# Interface edits in a minibinder against uroporphyrinogen-III synthase

The target was uroporphyrinogen-III synthase from Thalassobacillus.

Target sequence: MGALTGRNILVTRAQSQAASLSEKIMQAGGTPIEVPLLHFALRNNQENKHYVEQLHEYAWIFFTSSNGVRFFFKLWDKKARAWPEQLKVGAVGEKTEKMLLKYGVSADFVPSTYTAEVMADEFLKNYNNPGPLLLVRGNRSRDVLPEAMKGHVFFQSMTVYDTLLAKDHSPLIKTLENLEIDAYTFTSPSTVEAFVRLCDKHTAFYKFLSVPCVCIGPTTEEKAKQEGFLNILMSEQSYTIEGMTELMECYFREKG

Starting binder sequence: MTALQKYYFLAEGLFDGIEDIPVPEGIKEMNKLADEVEKETGDEELAKTLKENAEKVKKELKQ

Backbone model:
């Protein structure tokens, strides 16, 4: 009935975006196999303990993502320390602001855009000589805010979580061994790299590389080529979940 | 990196979740980069295509 009927399609992200891809695969008659290749881990080290102990030395704390908020508050023990009264809070994006509210923190500044120039103009327009700023981030977070503030504000970065490969109990190897996967989907170069790092010592690695992989866009496609995937599909028309699904439908309709 | 390469990296990163880019703000940056692509290449049709793609990405990530 659908073009993907009887096909097992690997979905390498099991987060909110993965649900949209899985729904599209199911609508085309296929079976999405969700296997997360990466996870977020708290960075609980001496440097971060020092930032928490010295939080009162900052005039501002900025969060650029909801993950940054969530992991920062895993380090913050409100039973041991009071939130500094003078500390002002910046939040980039509505999702980040809402996450702060779950921890009882209101943002004092929410920029209207992710562009460096506008964030700097808005911030400096509202706050003259803002004092030291602590930027909370993950190890792979974009550094848009540091670029915006460079030369205008003294800041330090606090990396509160790492994006890591799935651990020893990753279901990827078991899935590839026990189920016939008809195609992989990759939505970023990081997911391609994760797949290879998890599989490259397996005796069937060359067989895994021969399975078609569908890349969301040119950067992901380039990484897949570099890693030795033999059959790579990528839409030149759009870099979207819809484009990935249409490619798979076309490919498997021809294979019949 | 060229403006086009920055565009690809950003557009794909919005689906990644790993970089945790704020979606509405990322879409605005994609449109800015599409304009920069036109300035760098002179290719008005490519820039139009990149803006159309940004709108498709916005719709997909809204839900």
């Amino acid at each position: 009935m659908g073009a993907l009927t009887g096909r097992n399609i690997l979905v390498t992200r099991a987060q909110s975006q993965a649900a949209s891809l899985s729904e599209k695969i199911m609508q085309a008659g296929g079976t999405p196999i969700e296997v997360p290749l990466l996870h977020f881990a708290l960075r609980n080290n001496q440097e971060n303990k020092h930032y928490v102990e010295q939080l009162h030395e900052y005039a501002w704390i900025f969060f650029t993502s909801s993950n940054g908020v969530r992991f920062f508050f895993k380090l913050w023990d409100k039973k041991a320390r009071a939130w500094p009264e003078q500390l002002k809070v910046g939040a980039v994006g509505e999702k980040t602001e809402k996450m702060l509210l779950k921890y009882g923190v209101s943002a004092d500044f929410v920029p209207s855009t992710y562009t460096a120039e506008v964030m700097a103009d808005e911030f400096l327009k509202n706050y003259n000589n803002p004092g030291p700023l602590l930027l909370v981030r993950g190890n792979r977070s974009r550094d848009v805010l540091p670029e915006a503030m460079k030369g205008h504000v003294f800041f330090q970065s606090m990396t509160v979580y790492d994006t890591l490969l799935a651990k020893d109990h990753s279901p990827l190897i078991k899935t590839l061994e026990n189920l016939e996967i008809d195609a992989y989907t990759f939505t970023s170069p990081s997911t391609v790299e994760a797949f290879v790092r998890l599989c490259d010592k397996h005796t069937a690695f060359y067989k895994f590389l021969s399975v078609p992989c569908v890349c969301i866009g040119p950067t992901t496609e380039e990484k897949a080529k570099q890693e030795g995937f033999l059959n790579i599909l990528m839409s030149e028309q759009s870099y979207t979940i819809e484009g990935m699904t249409e490619l798979m439908e076309c490919y498997f309709r021809e294979k019949g | 990196m060229t403006a086009l390469q920055k565009y690809y990296f950003l557009a794909e990163g919005l689906f990644d979740g790993i970089e945790d880019i704020p979606v509405p703000e990322g879409i605005k940056e994609m449109n800015k980069l599409a304009d920069e692509v036109e300035k760098e290449t002179g290719d008005e049709e490519l820039a139009k295509t990149l803006k159309e793609n940004a709108e498709k990405v916005k719709k997909e990530l809204k839900q």

All complexes were modelled, and the binding outcomes drawn from them were predictions rather than measurements.

## The first helix and the adjoining loop

The first trial, Phe9His/Glu29Lys, gave a predicted binder about equal to the starting design, which remained the template for further edits. Binder Phe9 had rested against target Arg142 and hydrogen-bonded to it through its backbone, whereas His9 only grazed target Thr219. Lys29 brought a positive charge near Arg142, but binder Glu19 gained a backbone hydrogen bond with that arginine, so gains and losses may have cancelled.

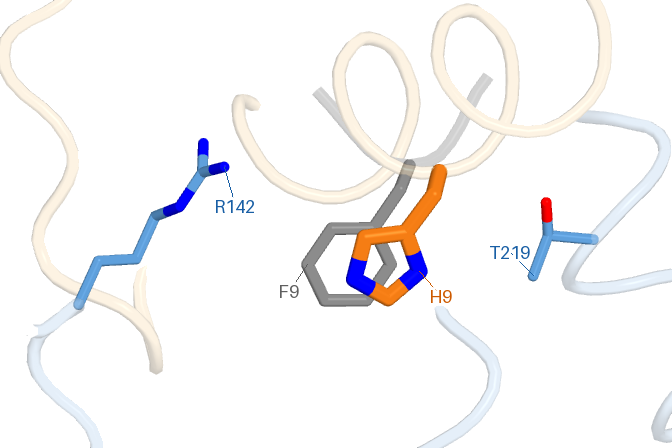
Phe9His is shown with target Arg142 and Thr219, with the old side chain gray, the new one orange and the target residues blue. Throughout, dashed lines are the polar contacts of just the one model drawn; the text follows the consensus of the predictions, so the two can differ.

Asp16Val/Glu19Arg made a far poorer predicted binder and was dropped. In the template, Asp16 had hydrogen-bonded to target Ser188, and Glu19 had formed a salt bridge with target Arg142. The variant could not be placed reliably on the target. Valine lacks a polar side chain and arginine would be expected to repel Arg142, so either edit could have been responsible.

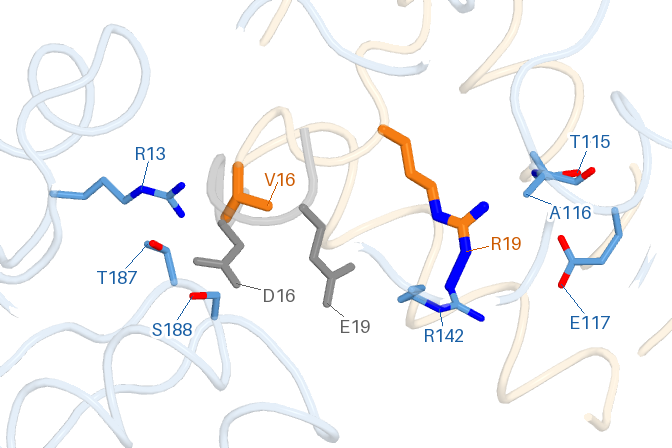
The Asp16Val/Glu19Arg sites are shown with target residues including Arg13, Arg142 and Ser188.

With Glu12Arg/Glu19Asp, the design was a much poorer predicted binder, and the template stood. Binder Glu12 had lain against target Ile216 and Gly217 and hydrogen-bonded to the backbones and side chains of target Thr219 and Thr220. These threonines sit at the start of a helix, where exposed amides suit a carboxylate. Arginine probably fitted poorly there, though no dependable pose emerged to show this.

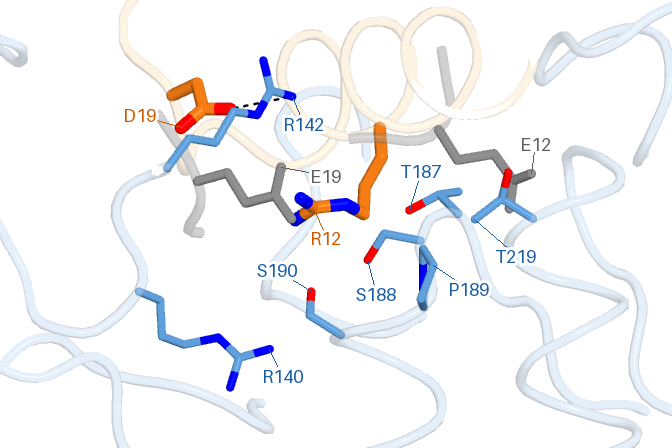
The Glu12Arg/Glu19Asp sites are shown with target residues including Arg142, Ser188 and Thr219.

## The end of the third helix

The single edit Glu60Asp yielded a poorer predicted binder and was not kept. Binder Glu60 had packed against target Thr240 and Ile241 and hydrogen-bonded to the backbone of target Ile241 and Glu242, despite the like charge of Glu242. The variant's placement was uncertain. Aspartate keeps the charge but is one methylene shorter, which suggests that reach mattered.

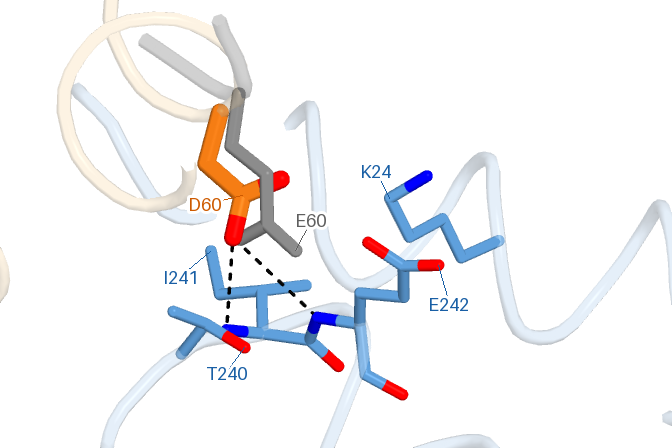
The Glu60Asp site is shown with target Lys24, Thr240, Ile241 and Glu242.

## The loop and its flanking helices

Glu19Asp/Pro24Ile produced a better predicted binder, which became the template. Binder Glu19 had paired with the charge of target Arg142, while the shorter Asp19 hydrogen-bonded to that residue's backbone and lay against target Ser141. Binder Asp16 now formed a salt bridge with Arg142, and binder Asp20 met target Lys95. Position 24, in the second helix, made no consistent target contact before or after, although removing its proline may have helped the loop adjust.

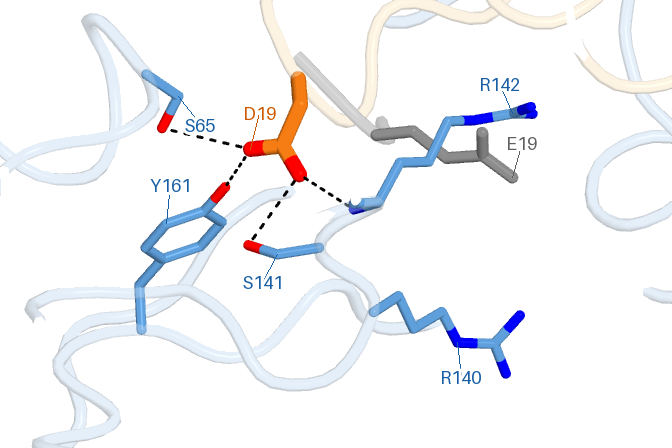
Glu19Asp is shown with target residues including Arg140, Ser141 and Arg142.

Phe15Gln gave a poorer predicted binder and was set aside. The phenyl ring, at the end of the binder's first helix, had packed against target Ile216, Thr240 and Ile241. Of these, Gln15 retained only Ile216, while adding hydrogen bonds with target Arg13 and the backbone of target Tyr239. Binder Asn53 lost its own bond to that backbone. The new polar contacts apparently did not make up for the hydrophobic packing.

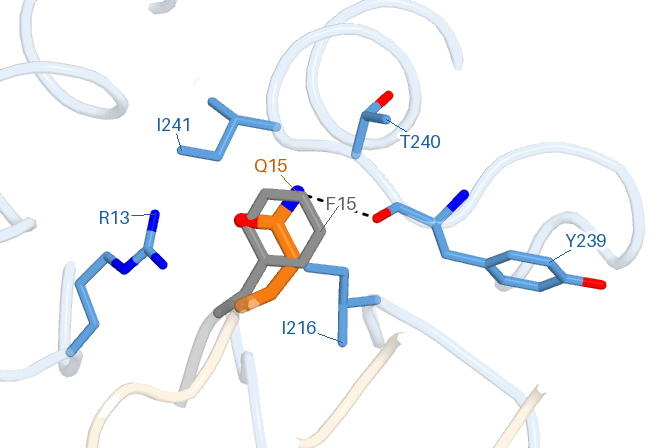
Phe15Gln is shown with target Arg13, Ile216, Tyr239, Thr240 and Ile241.

The Ala11Ser/Gly17Asp variant was a far better predicted binder, and both edits entered the template. Ser11, like the alanine, only brushed target Tyr239. Position 17 also stayed peripheral, though Asp17 now lay near target Arg13, whose charge may favor an acid. Binder Asp20 gained backbone hydrogen bonds with target Thr64 and Glu94 and packing against target Gly93, while losing a bond to target Ser66. The edited residues' own contacts did not explain so large a gain, which may have come from a reseated loop.

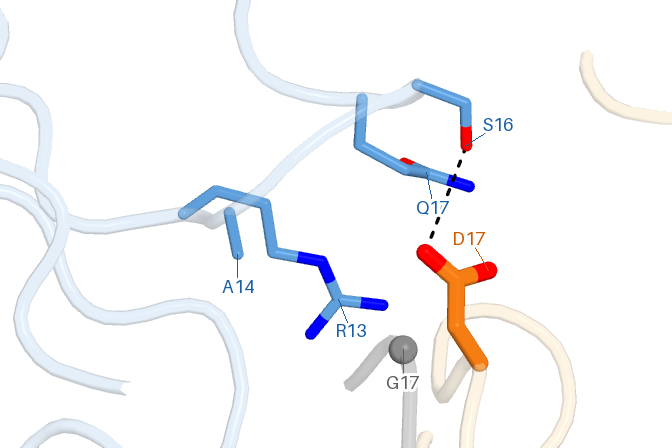
Gly17Asp is shown with target Arg13, Ala14, Ser16 and Gln17.

## The surface around target Tyr239

Asn53Gln/Val57Ile, in the third helix, resulted in a poorer predicted binder and was discarded. Binder Asn53 had packed against target Tyr239 and hydrogen-bonded to its backbone. Gln53 kept both contacts and added bonds to the backbone of target Glu236 and Gln237, while Ile57 met target Thr240 as valine had. However, binder Tyr7 lost its packing against Tyr239, perhaps because the larger side chains shifted the helices.

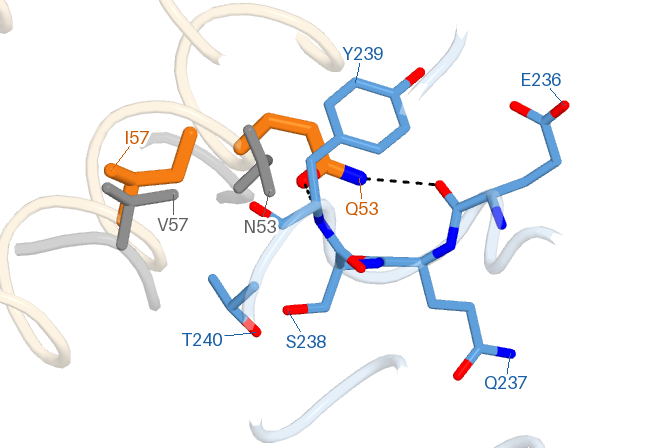
Asn53Gln/Val57Ile is shown with the target segment from Glu236 to Thr240.

Tyr8Asn/Asn53Gln left the design a poorer predicted binder, so the template was retained. Binder Tyr8 had covered target Pro218 and Tyr239, but the smaller Asn8 reached only Pro218. Gln53 lay against target Ser238 and Tyr239 without the backbone hydrogen bond of Asn53, and binder Tyr7 again lost its Tyr239 contact. Reduced aromatic packing was a plausible cause, though neither edit was tested alone.

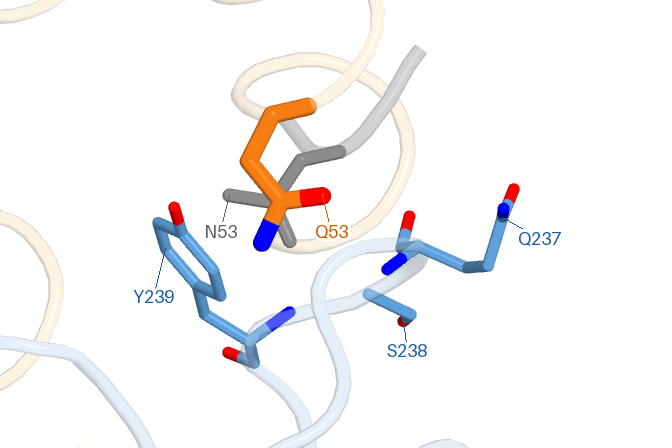
Asn53Gln is shown with target Gln237, Ser238 and Tyr239.

## The face of the first helix

The trial of Glu12Phe/Phe15Val returned a much poorer predicted binder, which was not carried forward. No reliable complex was obtained. Phenylalanine could not reproduce the hydrogen bonds from Glu12 to target Thr219 and Thr220, and valine was probably too small to span target Ile216, Thr240 and Ile241 as Phe15 had.

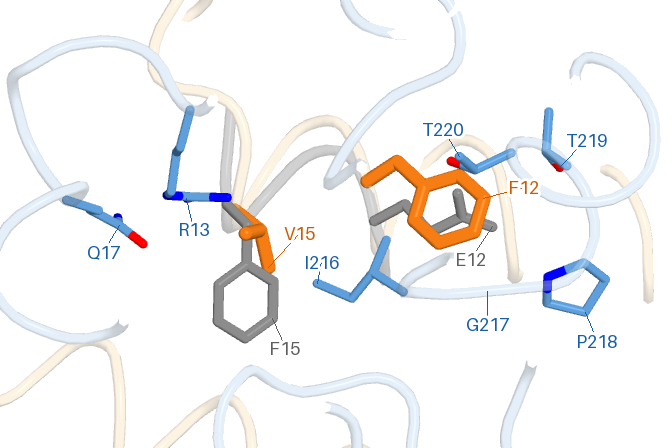
The Glu12Phe/Phe15Val sites are shown with target residues including Ile216, Thr219 and Thr220.

Phe9Gln made a better predicted binder and was adopted into the template. By this stage binder Phe9 only skimmed target Thr219, and Gln9 did the same, so the contacts did not account for the gain. A polar, helix-compatible residue may simply have suited the rim of the interface better than an aromatic ring.

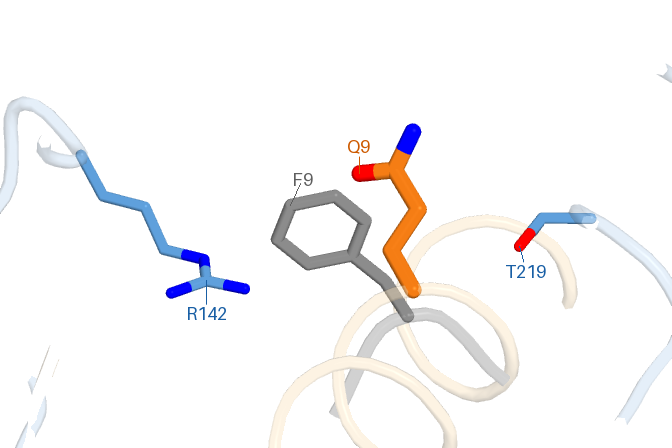
Phe9Gln is shown with target Arg142 and Thr219.

After Ser11Ala/Phe15Gln, the design was a far poorer predicted binder, and neither edit was kept. Ala11 packed against target Tyr239, which serine had only brushed. Gln15 again gave up target Thr240 and Ile241 in exchange for polar contacts, and the template's salt bridge between binder Asp19 and target Arg142 disappeared. This agreed with the result for Phe15Gln alone, although the reversion at position 11 may have added to the loss.

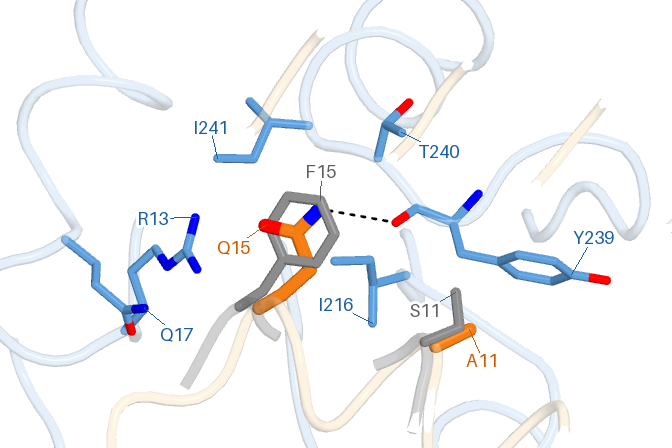
Ser11Ala/Phe15Gln is shown with target residues including Ile216, Tyr239, Thr240 and Ile241.

## Polar contacts along the binder helices

Asp17Ser/Glu60Arg gave a much poorer predicted binder and was rejected. Binder Asp17 had made only glancing contact with target Arg13 and Asn67, whereas Glu60 had hydrogen-bonded to the backbone of target Ile241 and Glu242. The variant had no well-defined pose. Arginine would complement the charge of Glu242, but its side chain cannot accept bonds from backbone amides, which may have mattered more.

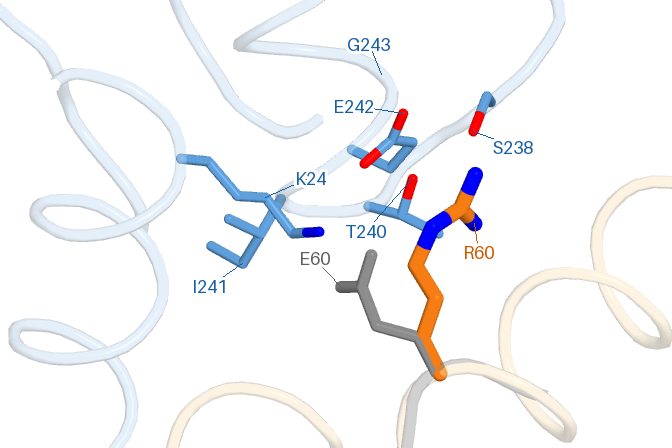
Glu60Arg is overlaid on the template's pose, with target residues including Thr240, Ile241 and Glu242.

The Glu12Lys/Glu29Asp variant was a far poorer predicted binder, leaving the template unchanged. It could not be positioned with confidence. Binder Glu29 had rested against target Thr115, while Glu12 had held the hydrogen-bond network at target Thr219 and Thr220. Lysine cannot accept those bonds, making it the likelier cause, though the paired edit prevented a firm assignment.

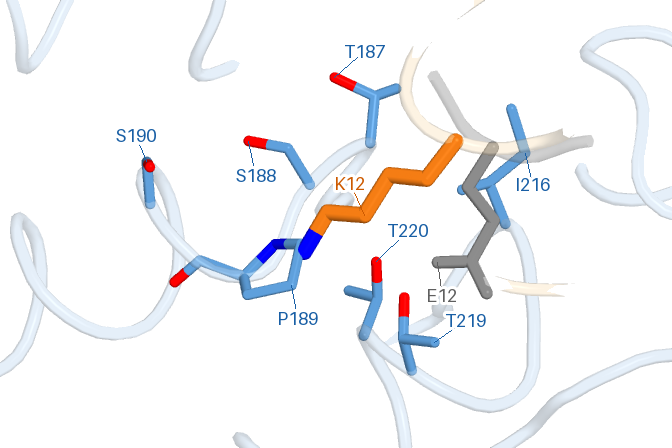
Glu12Lys is overlaid on the template's pose, with target residues including Ser188, Thr219 and Thr220.

## The target segment from Glu236 to Glu242

Thr49Lys/Asn53Lys led to a poorer predicted binder and was dropped. Binder Thr49 had lightly touched target Glu236 and Gln237, and Lys49 made no lasting contact. Lys53 gained a salt bridge with Glu236 and still met target Tyr239, but no longer hydrogen-bonded to the tyrosine's backbone. Binder Asp20 also shifted from target Gly93 and Glu94 toward target Ser65 and Ser66. These changes may have outweighed the new ion pair.

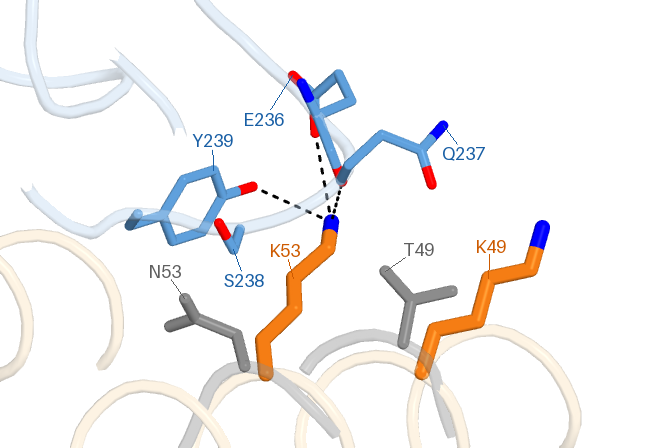
Thr49Lys/Asn53Lys is shown with target Glu236, Gln237, Ser238 and Tyr239.

With Phe15Tyr/Glu60Gln, the design was a poorer predicted binder, and the template stayed as it was. Tyr15 preserved the ring's contacts with target Ile216, Thr240 and Ile241. Gln60 removed the like-charge pairing with target Glu242, but lost the bond to its backbone and the packing against Thr240. Binder Asp20 lost its bonds to target Glu94 and Lys95. The contacts pointed more toward Glu60Gln, without excluding a cost from the tyrosine hydroxyl.

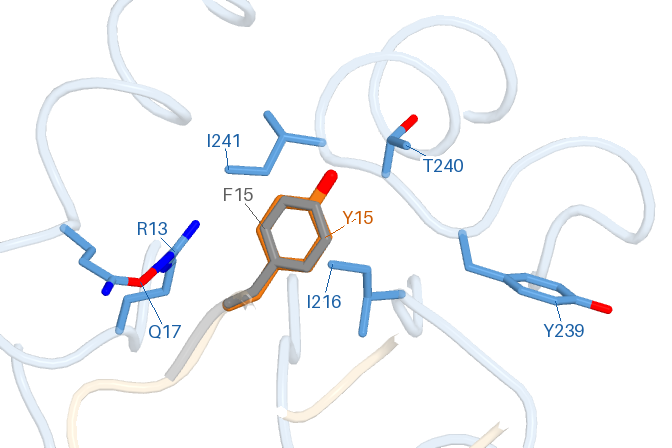
Phe15Tyr is shown with target residues including Ile216, Thr240 and Ile241.

## The whole interface

The best design carried Phe9Gln/Ala11Ser/Gly17Asp/Glu19Asp/Pro24Ile. It was a far better predicted binder than the starting design, and its interface was modelled with confidence.

Final binder sequence: MTALQKYYQLSEGLFDDIDDIPVIEGIKEMNKLADEVEKETGDEELAKTLKENAEKVKKELKQ

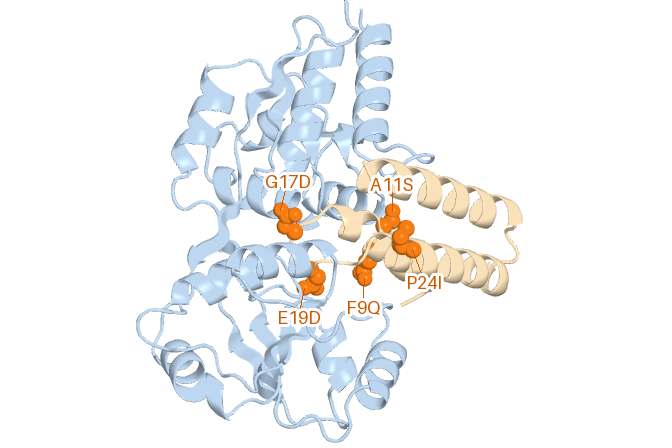
The final complex is shown with the target pale blue, the binder pale orange and the side chains that differ from the start as orange spheres.

The predictions favored a binder that offered hydrogen-bond acceptors to the target's backbone. Glutamate suited binder position 12, facing target Thr219 and Thr220, and position 60, facing target Ile241 and Glu242. Binder Phe15 supplied hydrophobic packing at target Ile216 and Ile241, while the aromatic Tyr7 and Tyr8 and the short amide of Asn53 gathered around target Tyr239.

An acidic binder loop was also favored, with Asp16 and Asp19 at target Arg142, Asp17 near target Arg13, and Asp20 against the backbone of target Glu94 to Thr96. The predicted gains came from edits in this loop and at lightly contacting or non-contacting positions, and only that of Phe9Gln was isolated.

The predictions argued against shortening Glu60 or replacing the Phe15 ring with glutamine. On the evidence of paired edits, they also disfavored removing or reversing the charge at binder positions 12, 16, 19 and 60, shrinking Tyr8 and lengthening Asn53. New hydrogen bonds or salt bridges brought no predicted benefit where packing or backbone bonds at target Tyr239 to Ile241 were lost.